# A Nanobody Interface on a HutD/Ves Family Protein

The target is a HutD/Ves family protein from Caulobacteraceae, and the sequence shown may be one domain of it. The binder is a nanobody of 113 residues. Both chains are numbered sequentially from their first residue.

Target sequence: MITTVLPASERTATPWKNGGGVTREVAVWPPGSGLDDFDWRVSMAEVREPGAFSLFPGVERCLTVIEGGLRLTFGGGRAVSLNARSEPSIFPGDRACHGLPVGGAVVDLNVMVRRGRFRSQVERLSNARWRPIGDVALLIALEPLSVIEETRSDHRTTLGVLDGLICAFAPAPPPPTLQVGGRALGVSISAL

Starting nanobody: QVQLQESGGGLVQAGGSLRLSCAASGNISSINVMGWYRQAPGKEREFVAAIYYNGRTRYADSVKGRFTISRDNAKNTVYLQMNSLKPEDTAVYYCASNYGLYWGQGTQVTVSS

Folding the sequences together gives this model.
């Protein structure tokens, strides 16, 4: 298993044109891709104002609230309310979606994959043994924590708040289990 | 760690062909995707092609139909067959693995008119 730390302090903030939020890219494939040509993209958003989400043709989107409350309204009037304890919300990135922060600014994680080419899964972890699925995994620390590869106890990695750990591995044999010593989000991405 | 070594670069006439190789060594049981990027003088590094563990391929639009990526698992080597080469293909070609976590040193490809 190959791992690299993605420090939160190294992320570039991209303010939204309307001033209602900021996006920080966490990881993207292929490297250097923009919003029109990525295969998968992981980003964090700070949402301060209500607004429509950008549309991404052929994208499946998974949104997970890290802090605050966010109400999503979709075409046809369906709505969901999310907070930092809610399950990740999966929806088509190419269908209309409006986001409303409730009770203050929201921080969320967005995982976007090209439909039919990649699949994603996001899990909330708390002092857990985690076996990633797929061929690339991203762990986002929600508090300072340690990550230990279960069969290689000399491979301890320390993460600060919102630091990422990106891991890549072959689908066979399965990757080692990770021991996650705190609260985190586990992102798994699979090439189809 | 994974180490990547490119070979096969050189000078070729427009319309010609060249095959690049990328040999992987080190923790090769962890390799899942391998691919190619290129960087022309004064330009940003751009994606060329990738081959995934499941055998699926992805190509940049600028090389579709001219370039073919392939893999020899027994040799832990990925190839880029480049046909119908154009002067615009002149660049340093880099091998990358595991969604861009590891990179080779690059090999120069020069296409003369």
């Amino acid at each position: 298993m190959i791992t690299t730390v993605l420090p939160a302090s190294e992320r570039t903030a991209t303010p939204w044109k309307n001033g209602g939020g900021v996006t920080r890219e966490v990881a993207v494939w292929p490297p250097g891709s923009g919003l029109d040509d990525f295969d998968w993209r992981v980003s964090m958003a700070e949402v301060r104002e209500p607004g429509a989400f950008s549309l991404f043709p052929g994208v499946e989107r998974c949104l997970t609230v890290i802090e605050g409350g966010l109400r999503l309204t979709f075409g046809g009037g369906r709505a969901v309310s999310l907070n930092a304890r809610s399950e990740p919300s999966i929806f088509p990135g190419d269908r209309a979606c409006h986001g409303l922060p409730v009770g203050g600014a929201v921080v969320d994680l967005n995982v976007m994959v090209r439909r039919g080419r990649f699949r994603s899964q996001v899990e909330r972890l708390s002092n857990a043994r985690w076996r990633p699925i797929g061929d690339v995994a991203l762990l986002i620390a929600l508090e300072p924590l340690s990550v230990i590869e279960e069969t290689r106890s000399d491979h301890r990695t320390t993460l600060g708040v919102l630091d990422g750990l990106i891991c890549a591995f072959a689908p066979a044999p399965p990757p080692p289990t990770l021991q996650v010593g705190g609260r985190a989000l586990g992102v798994s991405i699979s090439a189809l | 760690q994974v180490q990547l070594q490119e070979s096969g670069g050189g000078l070729v006439q427009a319309g010609g062909s060249l095959r690049l190789s990328c040999a992987a060594s080190g923790n090769i049981s962890s390799i899942n995707v391998m691919g190619w990027y290129r960087q022309a003088p004064g330009k940003e590094r751009e994606f060329v092609a990738a081959i995934y563990y499941n055998g699926r391929t992805r190509y940049a639009d600028s090389v579709k139909g001219r370039f073919t990526i392939s893999r020899d698992n027994a040799k832990n080597t990925v190839y880029l067959q480049m046909n119908s080469l154009k002067p615009e293909d002149t660049a340093v070609y880099y091998c990358a693995s595991n969604y861009g976590l590891y990179w080779g040193q690059g090999t120069q490809v020069t296409v003369s008119s």

The site on the target combines greasy and polar features. Strand residues W29, W40, F118 and V136 offer aromatic and aliphatic surface, while D39 and D135 add negative charge. Around them lie I2 near the N-terminus, the prolines P30, P31 and P171, and the loop residues F169 and L192. R117 contributes a positive charge.

The starting nanobody meets this surface with all three CDRs. In CDR1, N32 hydrogen-bonds to the target's backbone at D135 and F169. In CDR2, Y52 hydrogen-bonds to W29 and D39, and R58 forms a salt bridge with D39. In CDR3, Y99 sits among W29, W40, F118, D135 and V136.

Each variant below is compared with the reference, meaning the best-ranked design up to that point. Structures and outcomes alike are computed, and no experiment has yet checked any of them.

## Y99F

In the event of Y99F, in CDR3, predicted affinity for the target will probably decrease, and by a wide margin. The reference is unchanged. Y99 lies against target residues W29, W40, F118, D135 and V136 and also hydrogen-bonds to D135. Phenylalanine keeps the ring but lacks the hydroxyl, and the model no longer places the residue with confidence. The likely reason is the loss of that polar contact in a mostly greasy pocket.

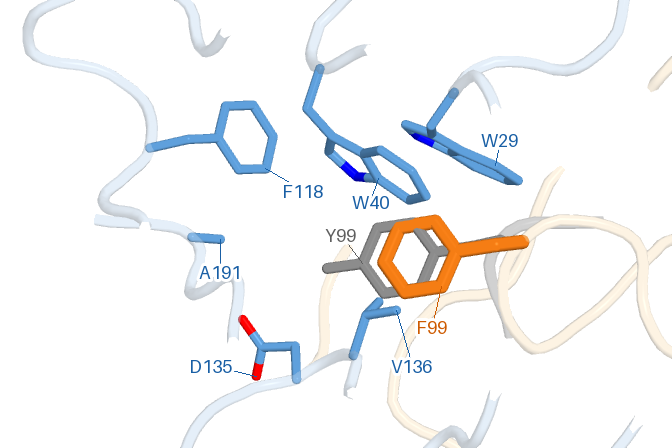
Y99F in close-up, with the old side chain gray, the new one orange and target residues W29, W40, F118, D135, V136 and A191 blue. Each close-up shows one of several predicted models, with close polar atoms joined by dashes; some don't hold up in repeat predictions, and the text doesn't count them.

## L101Y

Introducing L101Y, also in CDR3, is predicted to leave binding to the target about where it was. The reference stays in place. L101 rests on target residue I2, whereas Y101 reaches T4 and I166 instead. Elsewhere, the binder's S30 and N98 both lose their contact with I2. The new contacts appear to be offset by those given up.

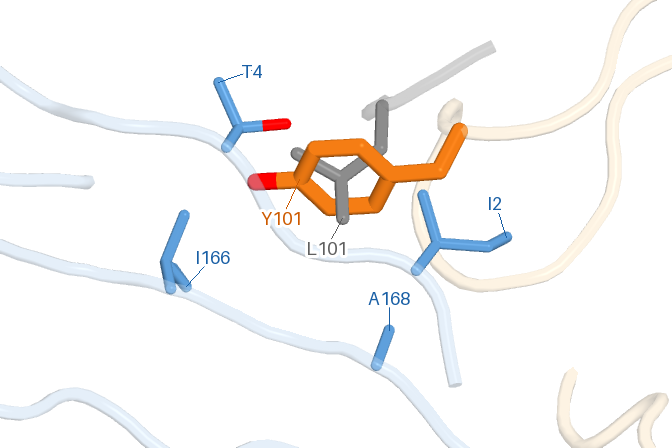
L101Y in close-up, with target residues I2, T4, I166 and A168.

## N32I

Once the N32I variant is adopted, the binder is predicted to hold the target far more loosely, so the reference does not change. In CDR1, the side chain of N32 hydrogen-bonds to the target's backbone at D135 and F169. Isoleucine is similar in bulk but cannot form hydrogen bonds through its side chain, and the model finds no reliable position for it. Losing the polar contacts probably accounts for much of the drop.

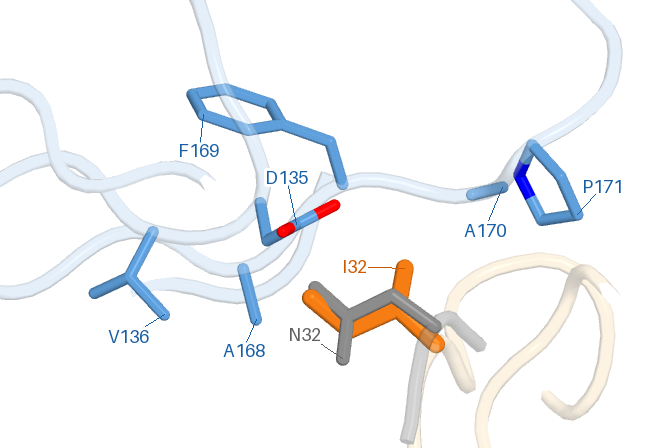
N32I in close-up, with target residues D135, V136, A168, F169, A170 and P171.

## N32R, Y53F and L101Y

The predicted interface of the variant combining N32R, Y53F and L101Y is likely much better than that of the reference, and this variant becomes the new reference. The binder shifts on the target. R32 now forms a salt bridge with D135, hydrogen-bonds to the backbone of A191 and touches P171. F53, in CDR2, moves from P171 to A191 and L192. Y101 spreads over M1, I2, A168, F169 and A170.

Some contacts are lost, including the hydrogen bond from the binder's R56 to the backbone of G116. The positive charge of R32 beside D135 is a plausible contributor to the gain, but the three substitutions arrive together and cannot be ranked. L101Y alone made little difference in the earlier pose.

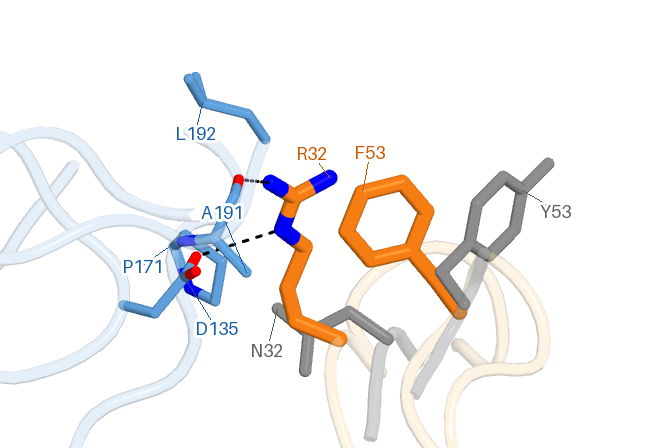
N32R and Y53F in close-up, with the old binder laid onto the new pose and target residues D135, P171, A191 and L192.

## N27S, R32M and Y101Q

For the combination of N27S, R32M and Y101Q, the model expects binding to fall steeply, and the reference is retained. N27, in CDR1, has no steady contact with the target to begin with. R32 and Y101 both have many, and neither replacement is placed with confidence. Methionine is uncharged and cannot keep the salt bridge to D135, which may be part of the cause, though the separate effects cannot be told apart.

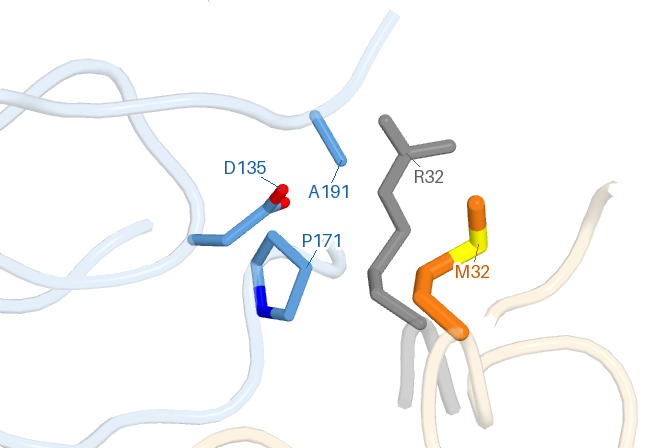
R32M in close-up, with the variant laid onto the earlier design's pose and target residues D135, P171 and A191.

## R32S

Incorporating R32S alone is predicted to reduce affinity greatly, leaving the reference as it was. Serine is polar but short and uncharged. It makes only marginal contact with D135, and the salt bridge and the hydrogen bond to the backbone of A191 both disappear. The binder's Y52 also loses its contact with A191. Here a single substitution isolates the position, which suggests that polarity without length and charge is not enough.

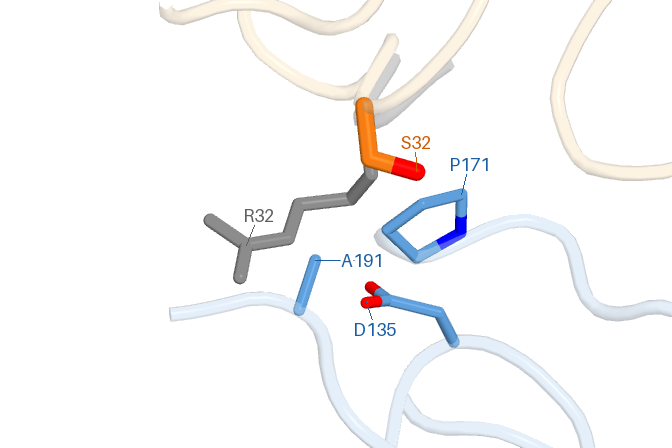
R32S in close-up, with target residues D135, P171 and A191.

## R32L

In the event of R32L, predicted affinity for the target will probably decrease, again by a large amount. The reference stands. Leucine brings greasy bulk in place of a charged side chain, and the model gives it no dependable placement. With D135 next to this position, an uncharged residue leaves the aspartate without its partner, which is the simplest explanation.

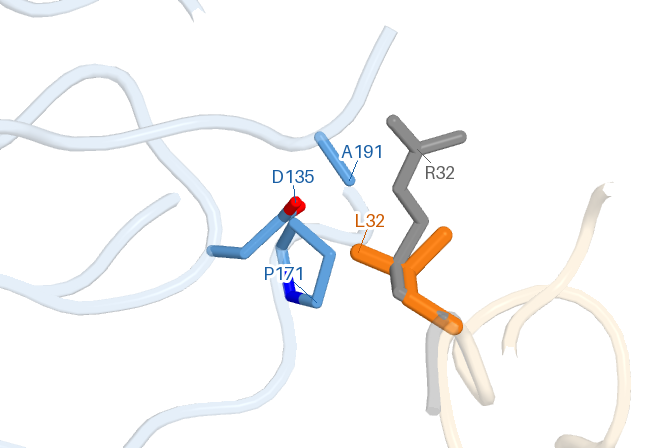
R32L in close-up, with the variant laid onto the earlier design's pose and target residues D135, P171 and A191.

## Y52G, R58W and Y99A

Introducing Y52G, R58W and Y99A together is predicted to lower binding to the target severely, so the reference is kept. Y52 hydrogen-bonds to W29 and D39 and lies on F118 and A191. R58 pairs with D39, and Y99 is surrounded by W29, W40, D135 and V136. None of the three replacements settles in a trustworthy position. The variant removes two aromatic side chains and one charge at once, so the loss is unsurprising but cannot be divided among them.

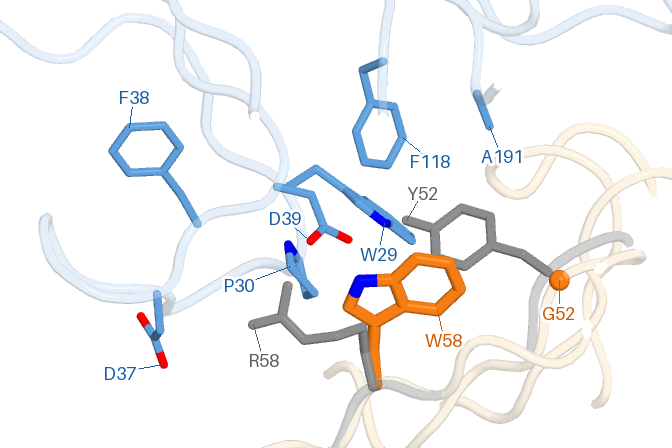
R58W and Y52G in close-up, with the variant laid onto the earlier design's pose and target residues W29, P30, D37, F38, D39, F118 and A191.

## Y52A, F53G and Y102I

Once the variant with Y52A, F53G and Y102I is adopted, the binder is predicted to grip the target much more loosely. The reference remains. Y52 and F53 sit side by side in CDR2, the first reaching W29, D39, F118 and A191, the second A191 and L192. Y102, in CDR3, touches A170. All three aromatic rings are lost and no clear binding arrangement emerges. The reduced contact surface is a reasonable explanation for the group as a whole.

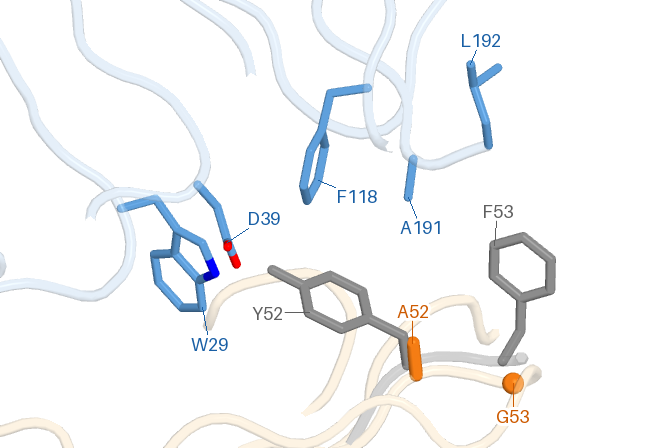
Y52A and F53G in close-up, with the variant laid onto the earlier design's pose and target residues W29, D39, F118, A191 and L192.

## F53G, R56N and Y101L

The predicted interface of the variant with F53G, R56N and Y101L is likely far worse than that of the reference, which is not replaced. F53 covers A191 and L192, while Y101 covers M1, I2, A168, F169 and A170. R56 lies against R117 despite their matching charges, so removing its charge might have seemed harmless. No confident arrangement survives, however, and the smaller side chains at 53 and 101 may be responsible. The combination does not show which matters most.

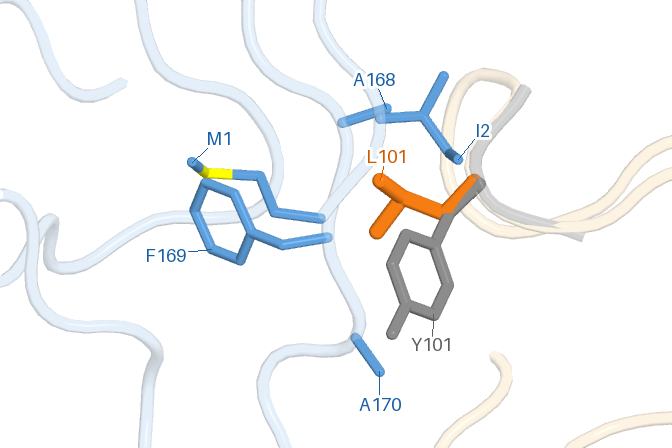
Y101L in close-up, with the variant laid onto the earlier design's pose and target residues M1, I2, A168, F169 and A170.

## R32I

For R32I, the model expects binding to fall heavily, and the reference carries on. Isoleucine is greasy and branched, with no charge to offer D135 and no side-chain hydrogen bond for the backbone of A191. Its position is not predicted with any certainty. As with serine and leucine, the missing positive charge is the likeliest common factor.

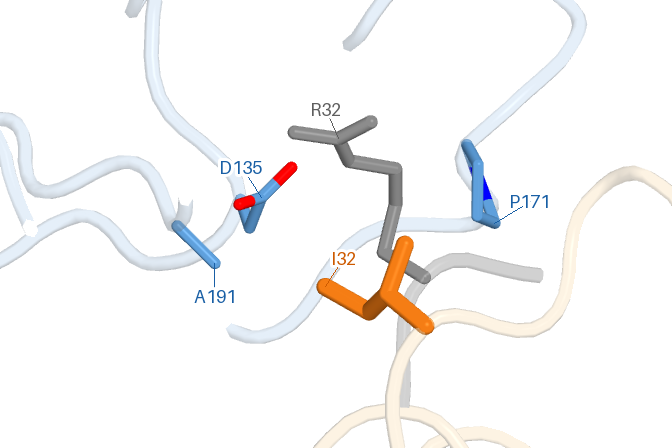
R32I in close-up, with target residues D135, P171 and A191.

## R32T, R58T and Y101F

Incorporating R32T, R58T and Y101F is predicted to reduce affinity drastically, and the reference holds its place. Two arginines are lost: R32, paired with D135, and R58, paired with D39 and hydrogen-bonded to the backbone of D37. Threonine is polar but carries no charge, so neither salt bridge can form. That probably weighs heavily, although Y101F changes at the same time and the pose is unclear.

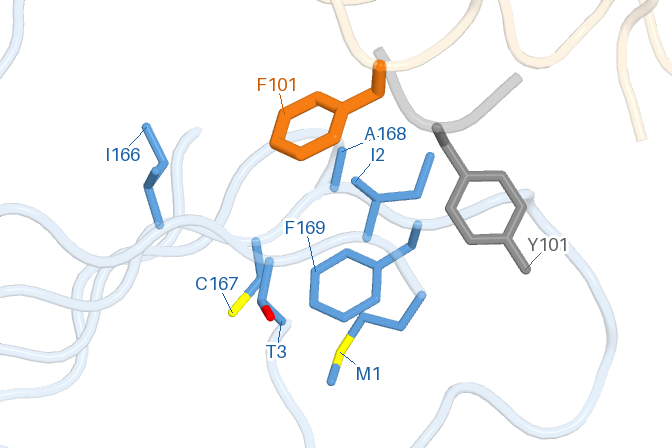
Y101F in close-up, with target residues M1, I2, T3, I166, C167, A168 and F169.

## Y101W

In the event of Y101W, predicted affinity for the target will probably decrease by a large step. The reference is not displaced. Tryptophan is aromatic and larger than tyrosine, yet it touches only I2, T3 and A168, giving up M1, F169 and A170. The extra size seems to be poorly accommodated here.

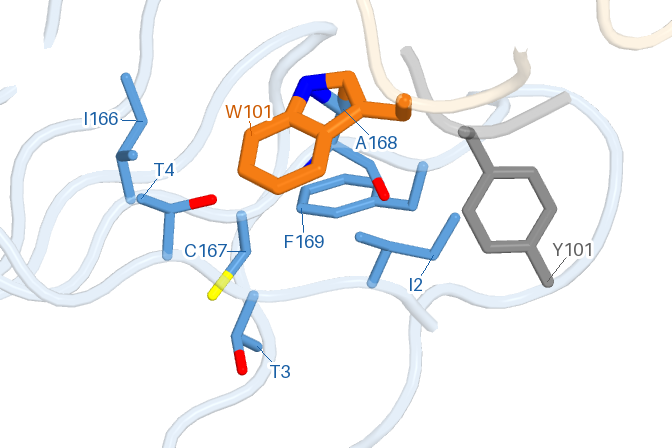
Y101W in close-up, with target residues I2, T3, T4, I166, C167, A168 and F169.

## Y101F

Introducing Y101F on its own is predicted to lower binding to the target, also by a large step, and the reference persists. The ring remains but the hydroxyl is gone, and the contacts shrink to I2 and A168. Y101 has no recorded hydrogen bond to the target, so the contacts do not fully explain why so small a change costs so much.

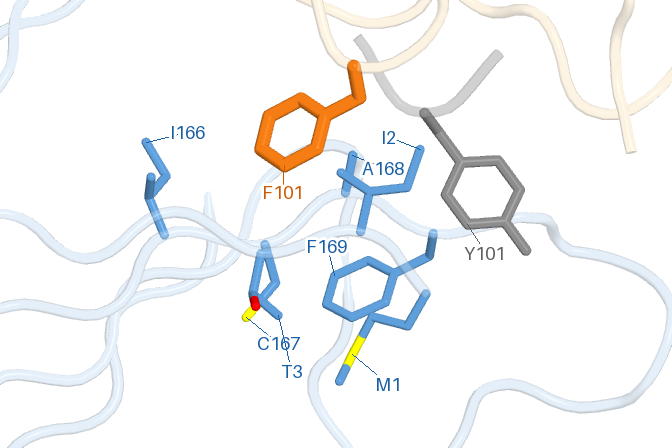
Y101F in close-up, with target residues M1, I2, T3, I166, C167, A168 and F169.

## F53T, R56G and Y99L

Once the variant with F53T, R56G and Y99L is adopted, the binder is predicted to hold the target far less tightly, and the reference is unaltered. F53 loses its ring over A191 and L192, and Y99 loses its ring among W29, W40, D135 and V136. R56 gives up its whole side chain beside R117. The model cannot place the new residues reliably. Losing two aromatic contacts is a fair partial reason, without a way to separate them.

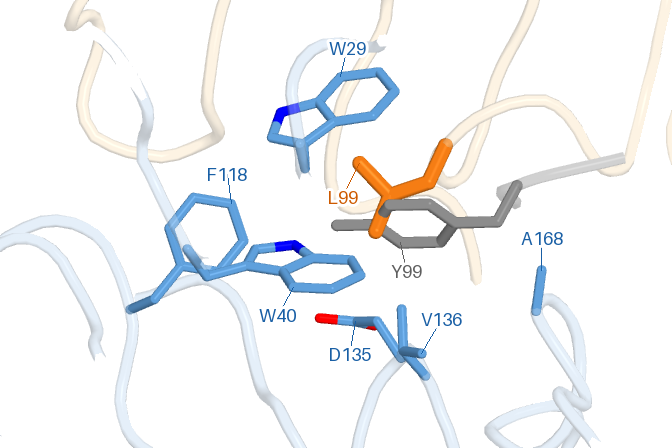
Y99L in close-up, with target residues W29, W40, F118, D135, V136 and A168.

## I31F

The predicted interface of the I31F variant is likely better than that of the reference, so it becomes the new reference. I31, in CDR1, has no steady contact with the target, while F31 rests on P171. Y102 moves onto P171 as well, and the side chain of N98 gains a hydrogen bond to the backbone of F169. R32 gives up P171 but keeps its salt bridge with D135. An aromatic ring against a proline is a favorable pairing, which probably helps.

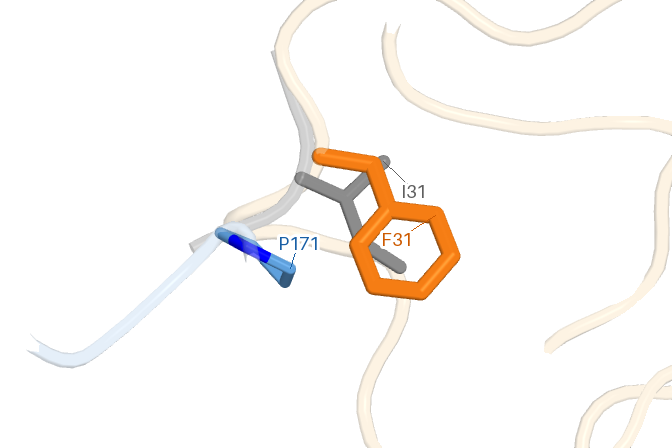
I31F in close-up, with target residue P171.

## Y102F

For Y102F, the model expects binding to fall, plainly though less severely than in many of the variants above. The reference stays. Y102 touches P171, but F102 has no lasting contact with the target, and Y99 loses its hydrogen bond to W40. The hydroxyl, the only group removed, seems to help keep this part of CDR3 in place.

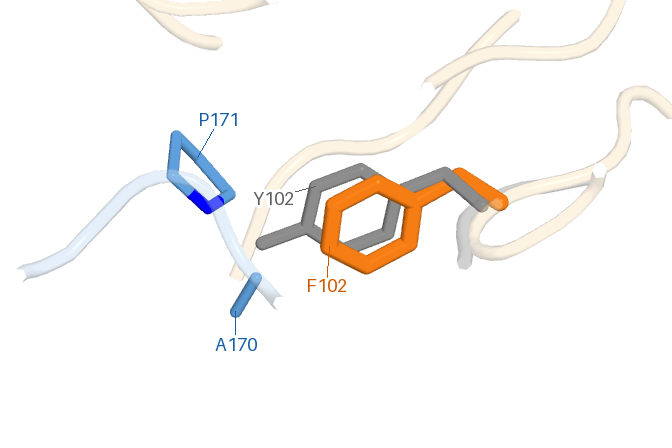
Y102F in close-up, with target residues A170 and P171.

## Y52P, F53D and R58Y

Incorporating Y52P, F53D and R58Y is predicted to reduce affinity profoundly, and the reference is again retained. Proline cannot supply the side-chain hydrogen bonds of Y52, aspartate puts a charge where F53 meets A191 and L192, and tyrosine cannot replace the salt bridge from R58 to D39. Any of these could contribute, and no clear pose remains to show which dominates.

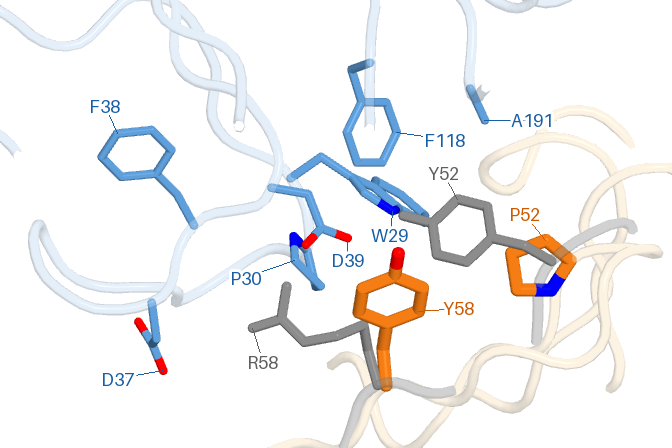
R58Y and Y52P in close-up, with the variant laid onto the earlier design's pose and target residues W29, P30, D37, F38, D39, F118 and A191.

## The best design

The best-ranked design is the I31F variant, which carries I31F, N32R, Y53F and L101Y relative to the starting nanobody. It is predicted to bind far better than the start, with a confidently modelled interface.

Final nanobody: QVQLQESGGGLVQAGGSLRLSCAASGNISSFRVMGWYRQAPGKEREFVAAIYFNGRTRYADSVKGRFTISRDNAKNTVYLQMNSLKPEDTAVYYCASNYGYYWGQGTQVTVSS

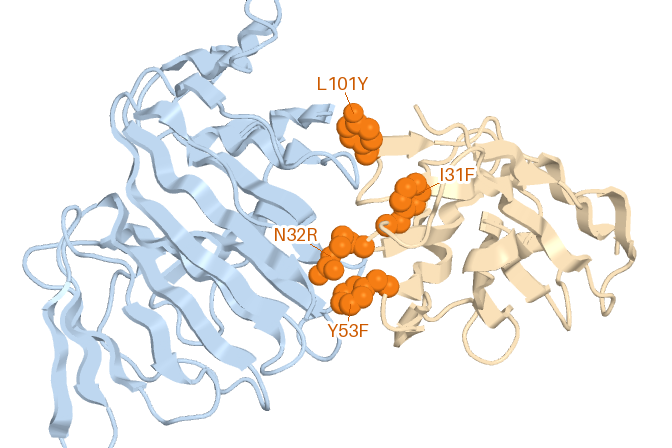
The whole final complex, with the target pale blue, the binder pale orange and the side chains that differ from the start shown as orange spheres.

## What this target wants from a binder

The predictions favor a positive charge at binder position 32, facing the target's D135. In the improved pose, serine, leucine and isoleucine each fare far worse there on their own, and methionine and threonine fail in combinations. Arginine itself entered alongside two other changes, so its separate benefit is not measured.

CDR3 favors tyrosines. At 99, losing only the hydroxyl is costly in the starting pose, and alanine and leucine appear in failed combinations. At 101, tyrosine is roughly neutral at first, but in the improved pose both phenylalanine and tryptophan are much worse. At 102, phenylalanine is plainly worse. An aromatic ring alone is therefore not sufficient at these positions.

At 31, phenylalanine suits the target's P171, though no other replacement is tried. In CDR2, the contacts support keeping Y52 across W29, D39, F118 and A191, F53 over A191 and L192, and R58 paired with D39. These three are disrupted only in groups, so their individual weights remain uncertain, as does that of R56.

What the predictions advise against is replacing R32 with an uncharged residue, trimming hydroxyls from the CDR3 tyrosines, and removing several CDR2 contacts at once.